Client: The target is acireductone dioxygenase: MEKKKIVVRKEDALKKVFKGVSLDSLAVGEKSMVTKMNYVKGNFATTHQHPHEQCGYVISGEYRLKVETPEEEIDVLLHVGDSYAIPGNTPHSFEVLEGGEVVDVFTPQREDYL

The starting binder is this nanobody: EVKLVESGGGLVQPGGSLRLSCAASGSISEFNAVGWYRQTPGKQRDLVADIWGKSYTNYGDSVKGRFTISRDNTKNTVYLQMNSLKPEDTAVYYCYGRVDFEPAYWGQGTQVTVSS

Computed backbone of the complex, before any changes:
Amino acid sequence: MEKKKIVVRKEDALKKVFKGVSLDSLAVGEKSMVTKMNYVKGNFATTHQHPHEQCGYVISGEYRLKVETPEEEIDVLLHVGDSYAIPGNTPHSFEVLEGGEVVDVFTPQREDYL
Amino acid sequence: EVKLVESGGGLVQPGGSLRLSCAASGSISEFNAVGWYRQTPGKQRDLVADIWGKSYTNYGDSVKGRFTISRDNTKNTVYLQMNSLKPEDTAVYYCYGRVDFEPAYWGQGTQVTVSS
């Protein structure tokens, strides 16, 4: 990889759009990366999984998170200040009920976002 | 719409090898991930292997060390080299492609049977 900046200013974020969902790729470390999702109502990540652990924090908006583990099924509403840690390879879905911003940290980094 | 077509399945003896191919009708570089799932009758599809981005590979525990996934973006093809095959590897193998915030794209499947 080319050199990595320890600090990424918001103005320098790599901006991407996937099927109408806007995200910022922010700081990228060797082991993890920080993204900020910019959601609008109606955005919906239907049930999927990925090997990357996903730890999130709700800055604003309202969301419905579903997570399917071997032991339980989680179905909750998320509000400002709520957080989650979705283990790698764990099916989950994320529905935007009110638009807002969410920080997601992926471990390892999502190469497909770079 | 991108279509995925698998080939290379068949009957093989335990300990044998097969190579599966998945041809895409469009560019596989547009997928966040490409790879393979498998399914036995009466069970859900299980991850076999996938590639995220250019080079991040991910394998199911039961195939790790025996199977190798690769991709060739110029041929829009995903490959699965399956070595040291066991009867429990018998399944229909599905190629898949993923674009975030969309349902996954699936091929029609190819049967792999490992039996003496």

Consultant: Every structure and outcome here is a computed prediction, with no experimental check behind it.

Client: Numbering sequentially along each chain, what happens when the binder takes K54N, N58I, R98Q and E102D?

Consultant: The model finds this mutant far less likely to bind, so the starting design remains the incumbent. In that design, binder Asn58 and Arg98 hydrogen-bond to target Asn89 and His48 respectively, Glu102 rests against target Lys19, and Lys54 grazes target Glu111. The mutant cannot be placed reliably, so losing those hydrogen bonds is only a possible explanation.

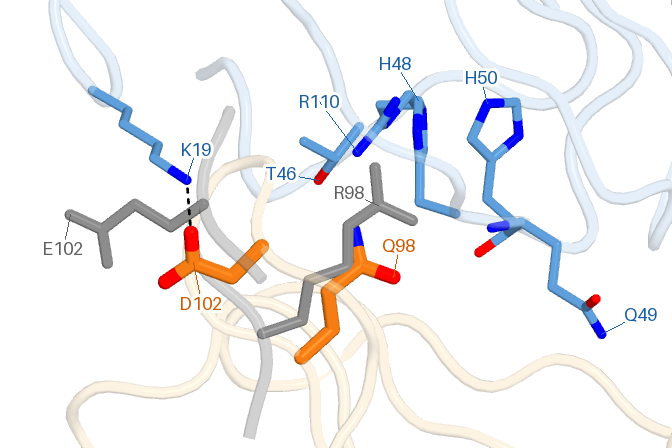
R98Q and E102D near target Lys19 and His48, with old side chains gray, new ones orange and target residues blue. Dashes in these pictures mark polar contacts in a single prediction; a bond that most other predictions lack is treated as absent in the text.

Client: What about V34I, D100E and A104Y?

Consultant: Binding becomes more likely, by the model, and all three carry forward. In CDR3, Glu100 keeps the aspartate's salt bridge to target Arg110 and hydrogen bond to Tyr113, while its longer side chain reaches target Phe18. Binder Tyr104 lies against target His48, where alanine made no steady contact. Position 34 has none before or after. The added packing plausibly helps, though no single mutation can be credited.

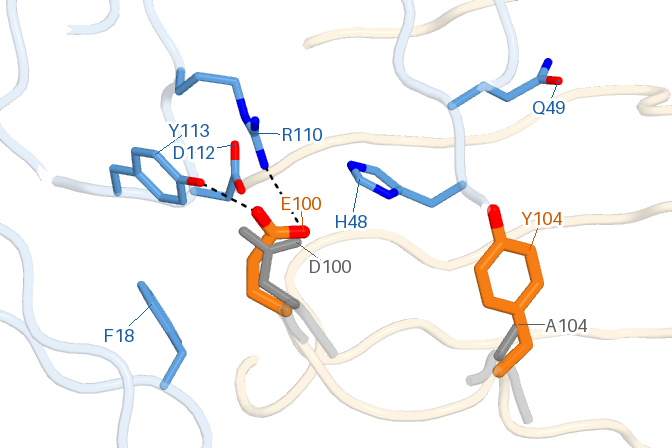
D100E and A104Y with target Phe18, His48, Arg110 and Tyr113.

Client: How does F101A fare?

Consultant: It is predicted to be far less likely to bind, and is dropped. Binder Phe101 sits in a hydrophobic patch formed by target Phe18, Val21, Met37, Tyr39 and Ala45. Alanine reaches only Val21, probably leaving much of that patch uncovered. A new salt bridge between binder Glu102 and target Lys19 does not compensate.

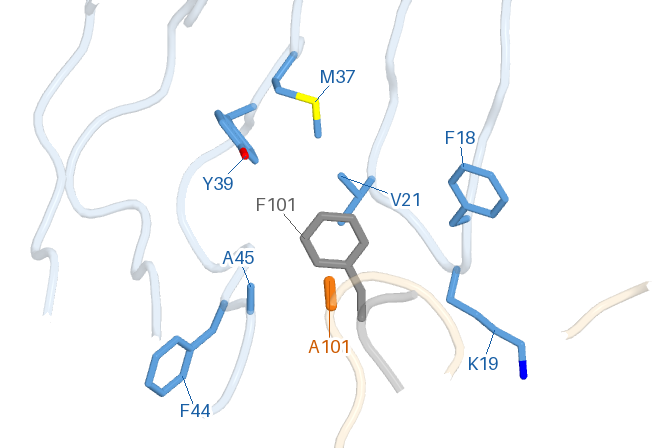
F101A among target Phe18, Val21, Met37, Tyr39 and Ala45.

Client: And R98F?

Consultant: The model rates it more likely to bind, making it the incumbent. Binder Arg98 by now only leans on target His48, without its original hydrogen bond, and Phe98 has the same partner. The contacts alone do not explain the gain, but a neutral, rigid ring may suit the histidine better than a flexible, charged chain.

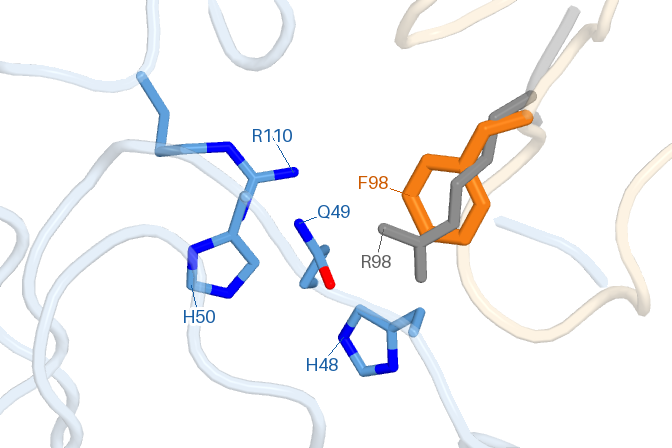
R98F beside target His48, Gln49, His50 and Arg110.

Client: What comes of F98Y, E100Q, F101L and Y104N?

Consultant: That mutant is less likely to bind, by the model, and is not kept. Binder Tyr98 still meets target His48, but neutral Gln100 loses the salt bridge to target Arg110. Leu101 covers less of the hydrophobic patch, and Asn104 gives up the tyrosine's contact with target His48 and its hydrogen bond to the Gln49 backbone. Any of these losses could contribute.

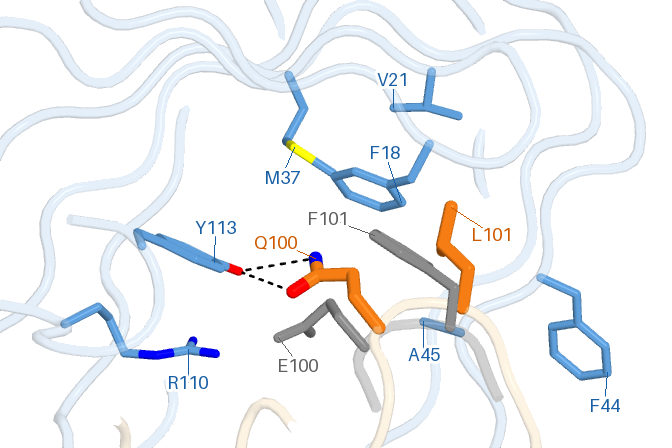
F101L and E100Q with target Phe18, Val21, Ala45, Arg110 and Tyr113.

Client: What does F101V do alone?

Consultant: It lowers the predicted likelihood of binding, so Phe101 stays. Valine touches target Val21 and Ala45 but misses Phe18, Lys19, Met37 and Tyr39. Being hydrophobic is apparently not enough; the side chain also seems to need the ring's reach and breadth.

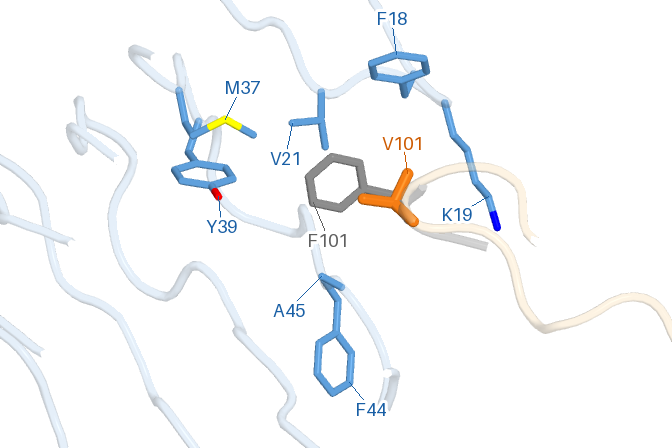
F101V among target Phe18, Val21, Met37, Tyr39 and Ala45.

Client: And N58M, in CDR2?

Consultant: The modelled chance of binding falls sharply, and the incumbent stands. Binder Asn58 rests on target Pro51 and hydrogen-bonds to Asn89. Methionine touches both but loses the hydrogen bond, which suggests that the amide's polar pairing matters more than simply filling the space.

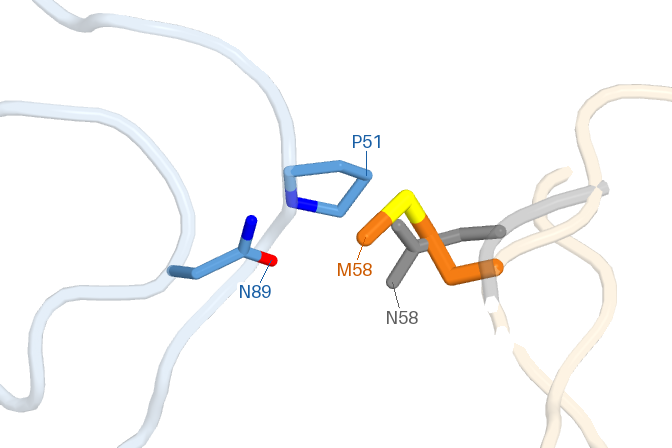
N58M beside target Pro51 and Asn89.

Client: How about N58Y, F98L and F101Y?

Consultant: Binding is far less likely in the model, so none is retained. Binder Tyr58 also touches target Pro51 and Asn89 without the hydrogen bond. Leu98 loses steady contact with target His48, and Tyr101 no longer meets target Met37 or Tyr39. The loss at 58 echoes the methionine mutant, but the three effects cannot be separated.

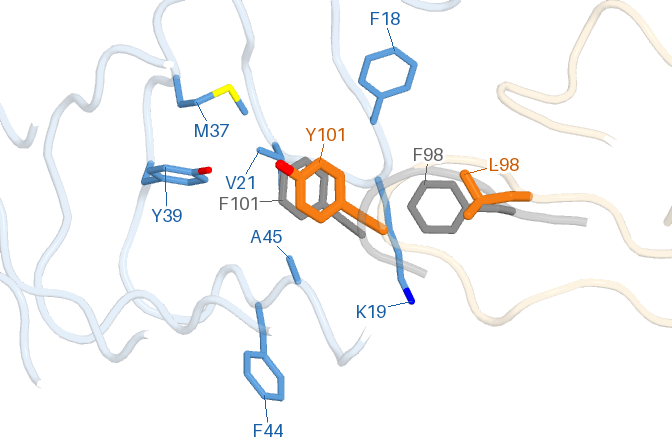
F101Y and F98L, with target Phe18, Val21, Met37 and Tyr39.

Client: What follows from Y56A, E100Q, F101I and E102R?

Consultant: The model judges this mutant much less likely to bind, and it is set aside. Binder Ala56 loses the tyrosine's packing against target Pro51 and Pro108. Gln100 makes hydrogen bonds but no salt bridge, Ile101 touches only target Val21 and Phe44, and Arg102 leaves target Lys19, perhaps through charge repulsion. Even the unchanged binder Asn58 loses its hydrogen bond, so the disruption is widespread.

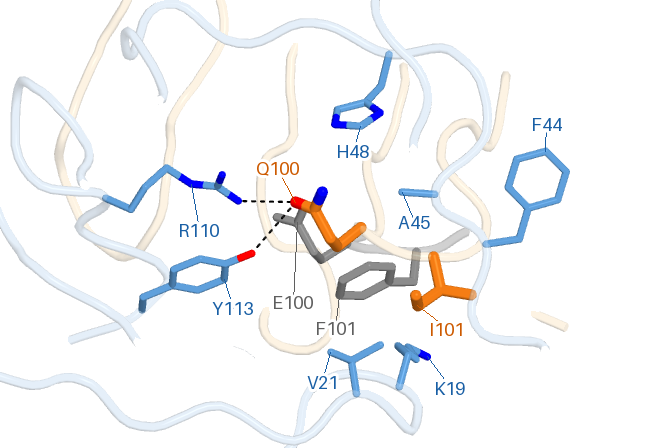
F101I and E100Q with target Val21, Phe44, His48, Arg110 and Tyr113.

Client: What about K54P?

Consultant: The predicted likelihood of binding is about the same, and the incumbent stays. Binder Lys54 hydrogen-bonds through its backbone to target Glu111, whereas proline simply sits against that residue. The exchange appears roughly even.

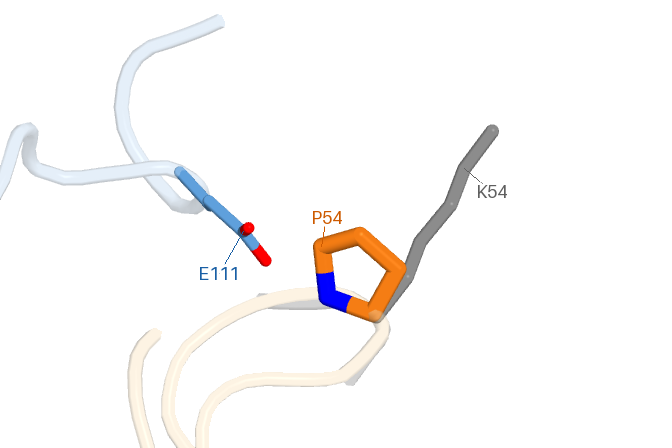
K54P beside target Glu111.

Client: And K54P together with F31L, G53S and T57L?

Consultant: This mutant is more likely to bind, by the model, and all four mutations enter the incumbent. Where binder Gly53 only brushed the target, Ser53 nestles against target Asp112 and forms a hydrogen bond between their backbones. Pro54 meets target Glu111, while positions 31 and 57 still make no steady contact. In exchange, binder Ser55 loses its hydrogen bonds to Glu111, and binder Asn32 its packing against Asp112. Since K54P alone is neutral, Ser53 is a plausible contributor, though it is not isolated.

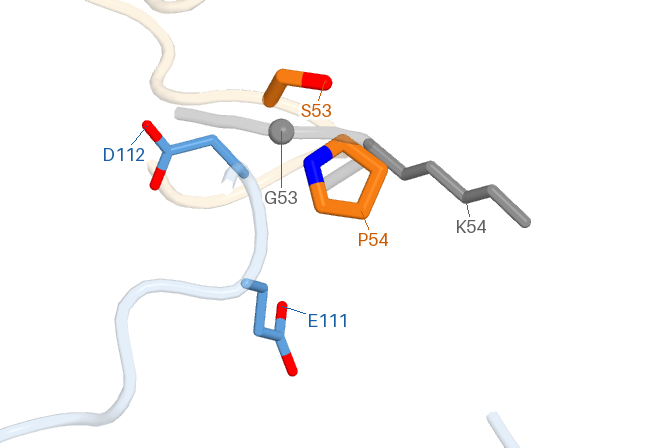
G53S and K54P beside target Glu111 and Asp112.

Client: How do Y56G, F98M and E102T turn out?

Consultant: They make binding far less likely in the prediction and are discarded. They replace the binder's rings against target Pro51, Pro108 and His48, along with the glutamate beside target Lys19. Lost aromatic packing is a reasonable suspect, but no dependable arrangement of the complex emerges to show new contacts.

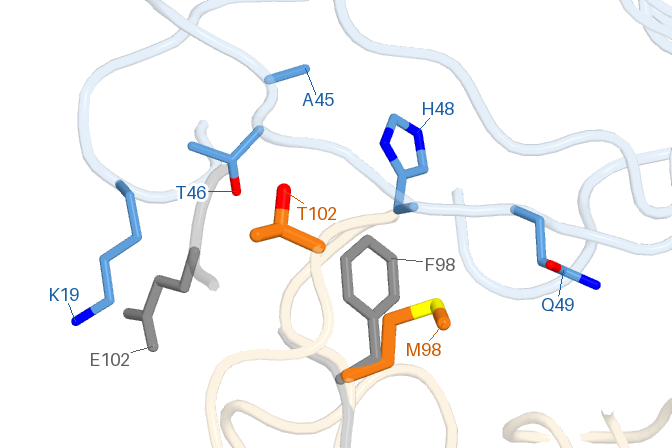
E102T and F98M laid onto the earlier design's pose, near target Lys19 and His48.

Client: What of P54V, F98Y and V99A?

Consultant: The model puts this mutant's chance of binding below the incumbent's, so it goes no further. Binder Val54 loses contact with target Glu111, and neighbouring Ser53 loses its backbone bond to target Asp112, hinting that proline may help shape the loop. Tyr98 keeps target His48, and position 99 makes no steady contact either way. A new salt bridge from binder Glu30 to target Lys19 and contact between binder Tyr56 and target His52 do not offset the changes.

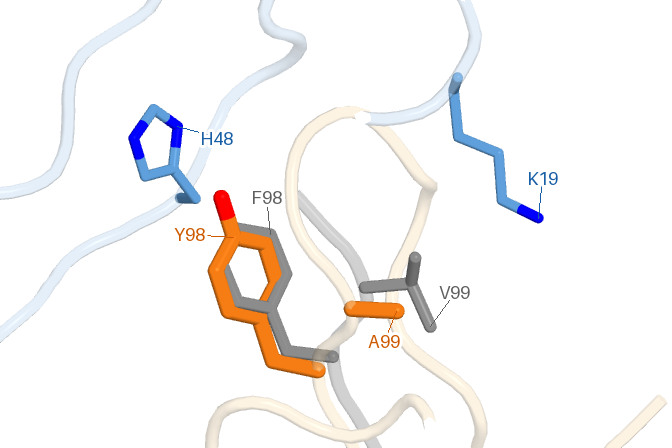
F98Y and V99A near target Lys19 and His48.

Client: What happens with S53N, P54G, E102G and P103D?

Consultant: Predicted binding becomes much less likely, and the incumbent holds. Binder Asn53 bonds to the backbone of target Glu111 instead of Asp112, Gly54 loses Glu111, and Gly102 scarcely reaches target Lys19. Asp103 has no steady partner, and Tyr104 loses its bond to target Gln49. Removing two prolines while adding two glycines may loosen both CDR2 and CDR3.

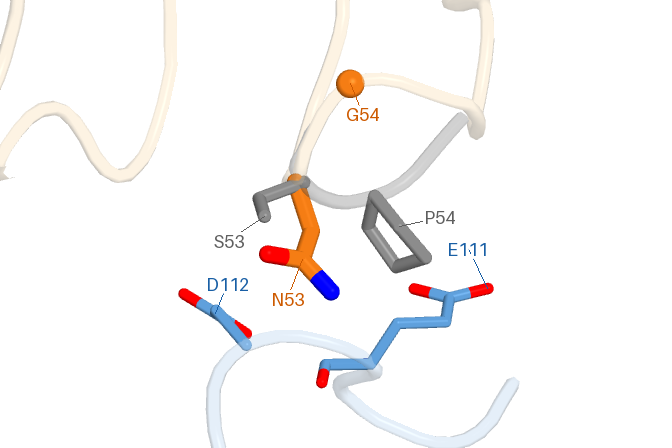
S53N and P54G beside target Glu111 and Asp112.

Client: And S53I, F98W and F101Y?

Consultant: By the model, that combination is less likely to bind, so it is not adopted. Binder Ile53 retains the backbone bond to target Asp112 but not the packing, and Trp98 still meets target His48. Tyr101 hydrogen-bonds to target Tyr39 instead of packing against it, and loses Lys19. A hydroxyl may fit this hydrophobic patch poorly, though the other mutations could be responsible.

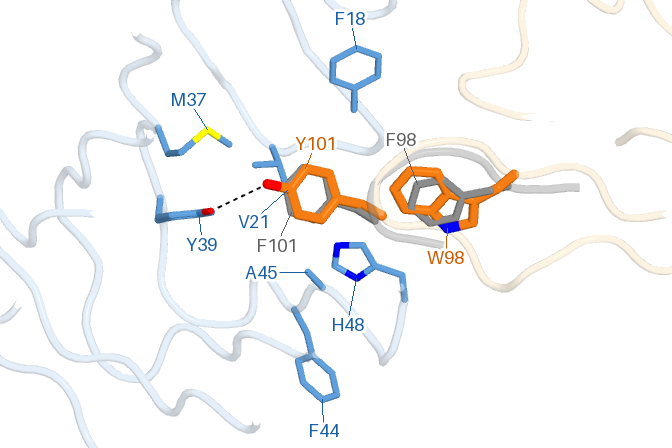
F101Y and F98W with target Phe18, Met37, Tyr39 and His48.

Client: Where do W52E, Y56H, F98L and E102T lead?

Consultant: To a mutant the model considers far less likely to bind, leaving the incumbent in place. Binder Trp52 normally spans target His50, Pro51 and His52, with binder Tyr56 on Pro51 and Pro108. Both become more polar, while the binder's partners for target His48 and Lys19 also change. Broad ring contacts are probably lost, but the mutant's placement is too uncertain to tell.

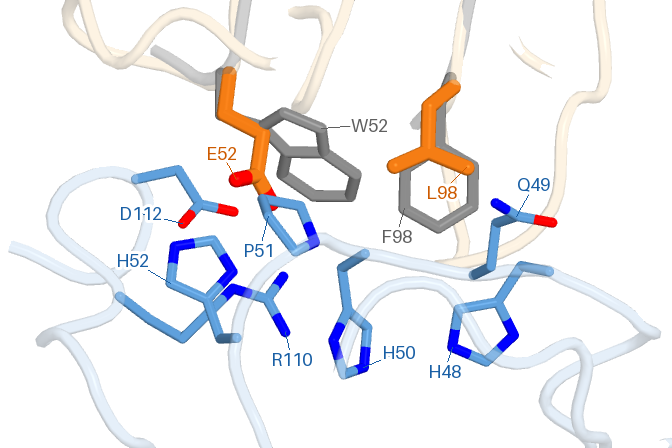
W52E and F98L laid onto the earlier design's pose, near target His48, His50, Pro51 and His52.

Client: What does N32H do in CDR1?

Consultant: It leaves binding about as likely as before, by the model, so Asn32 stays. Histidine keeps the hydrogen bond to target Asp112 and adds packing against Phe18, Asp112 and Tyr113. The contacts do not explain why that brings no gain.

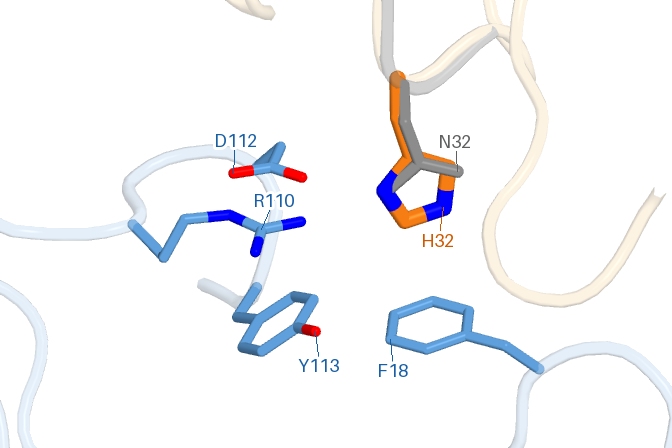
N32H with target Phe18, Asp112 and Tyr113.

Client: How about S53G, E100D and Y104P?

Consultant: The computed chance of binding drops, and the mutations are not kept. Binder Gly53 loses the backbone bond to target Asp112, and Pro104 loses target His48 and Gln49, although binder Asn32 and Ser55 regain some contact. Asp100 keeps all the glutamate's partners, so positions 53 and 104 are the likelier causes.

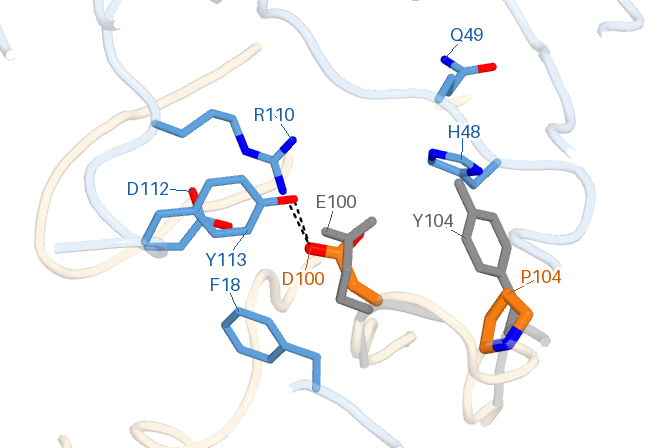
E100D and Y104P with target Phe18, His48, Gln49, Arg110 and Tyr113.

Client: Which design is best overall?

Consultant: The incumbent carrying F31L, V34I, G53S, K54P, T57L, R98F, D100E and A104Y. The model finds it far more likely to bind than the starting design and is confident of its interface.

Its sequence is: EVKLVESGGGLVQPGGSLRLSCAASGSISELNAIGWYRQTPGKQRDLVADIWSPSYLNYGDSVKGRFTISRDNTKNTVYLQMNSLKPEDTAVYYCYGFVEFEPYYWGQGTQVTVSS

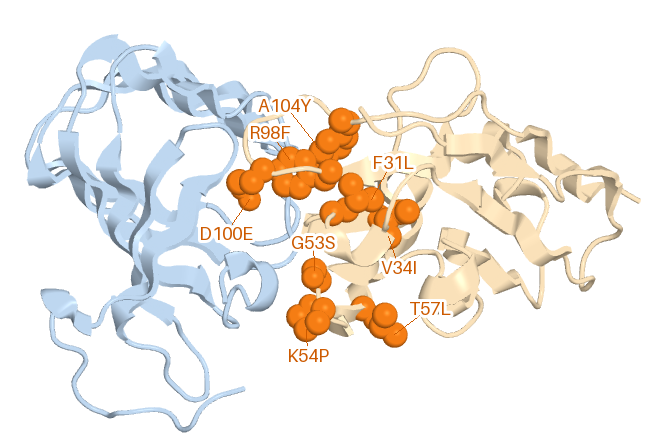
The final complex, with the target pale blue, the binder pale orange and side chains that differ from the start as orange spheres.

Client: What does this target want from a binder?

Consultant: The clearest evidence comes from single mutations. The predictions favor phenylalanine at binder position 101 to cover the hydrophobic patch around target Val21, asparagine at 58 to hydrogen-bond with target Asn89, and phenylalanine over arginine at 98, against target His48.

Combined mutations give more tentative support to aromatic binder residues Trp52 and Tyr56 around target Pro51, an acidic side chain at 100 facing target Arg110, and Tyr104 against target His48 and Gln49. They also favor binder Ser53 and Pro54 alongside target Glu111 and Asp112.

The predictions argue against shrinking binder Phe101, trading Asn58's hydrogen bond for hydrophobic bulk, or removing several rings at once. Adding glycines to the contact loops, or hydroxyls to the rings at 98 and 101, also looks unpromising, though those changes appear only alongside other mutations.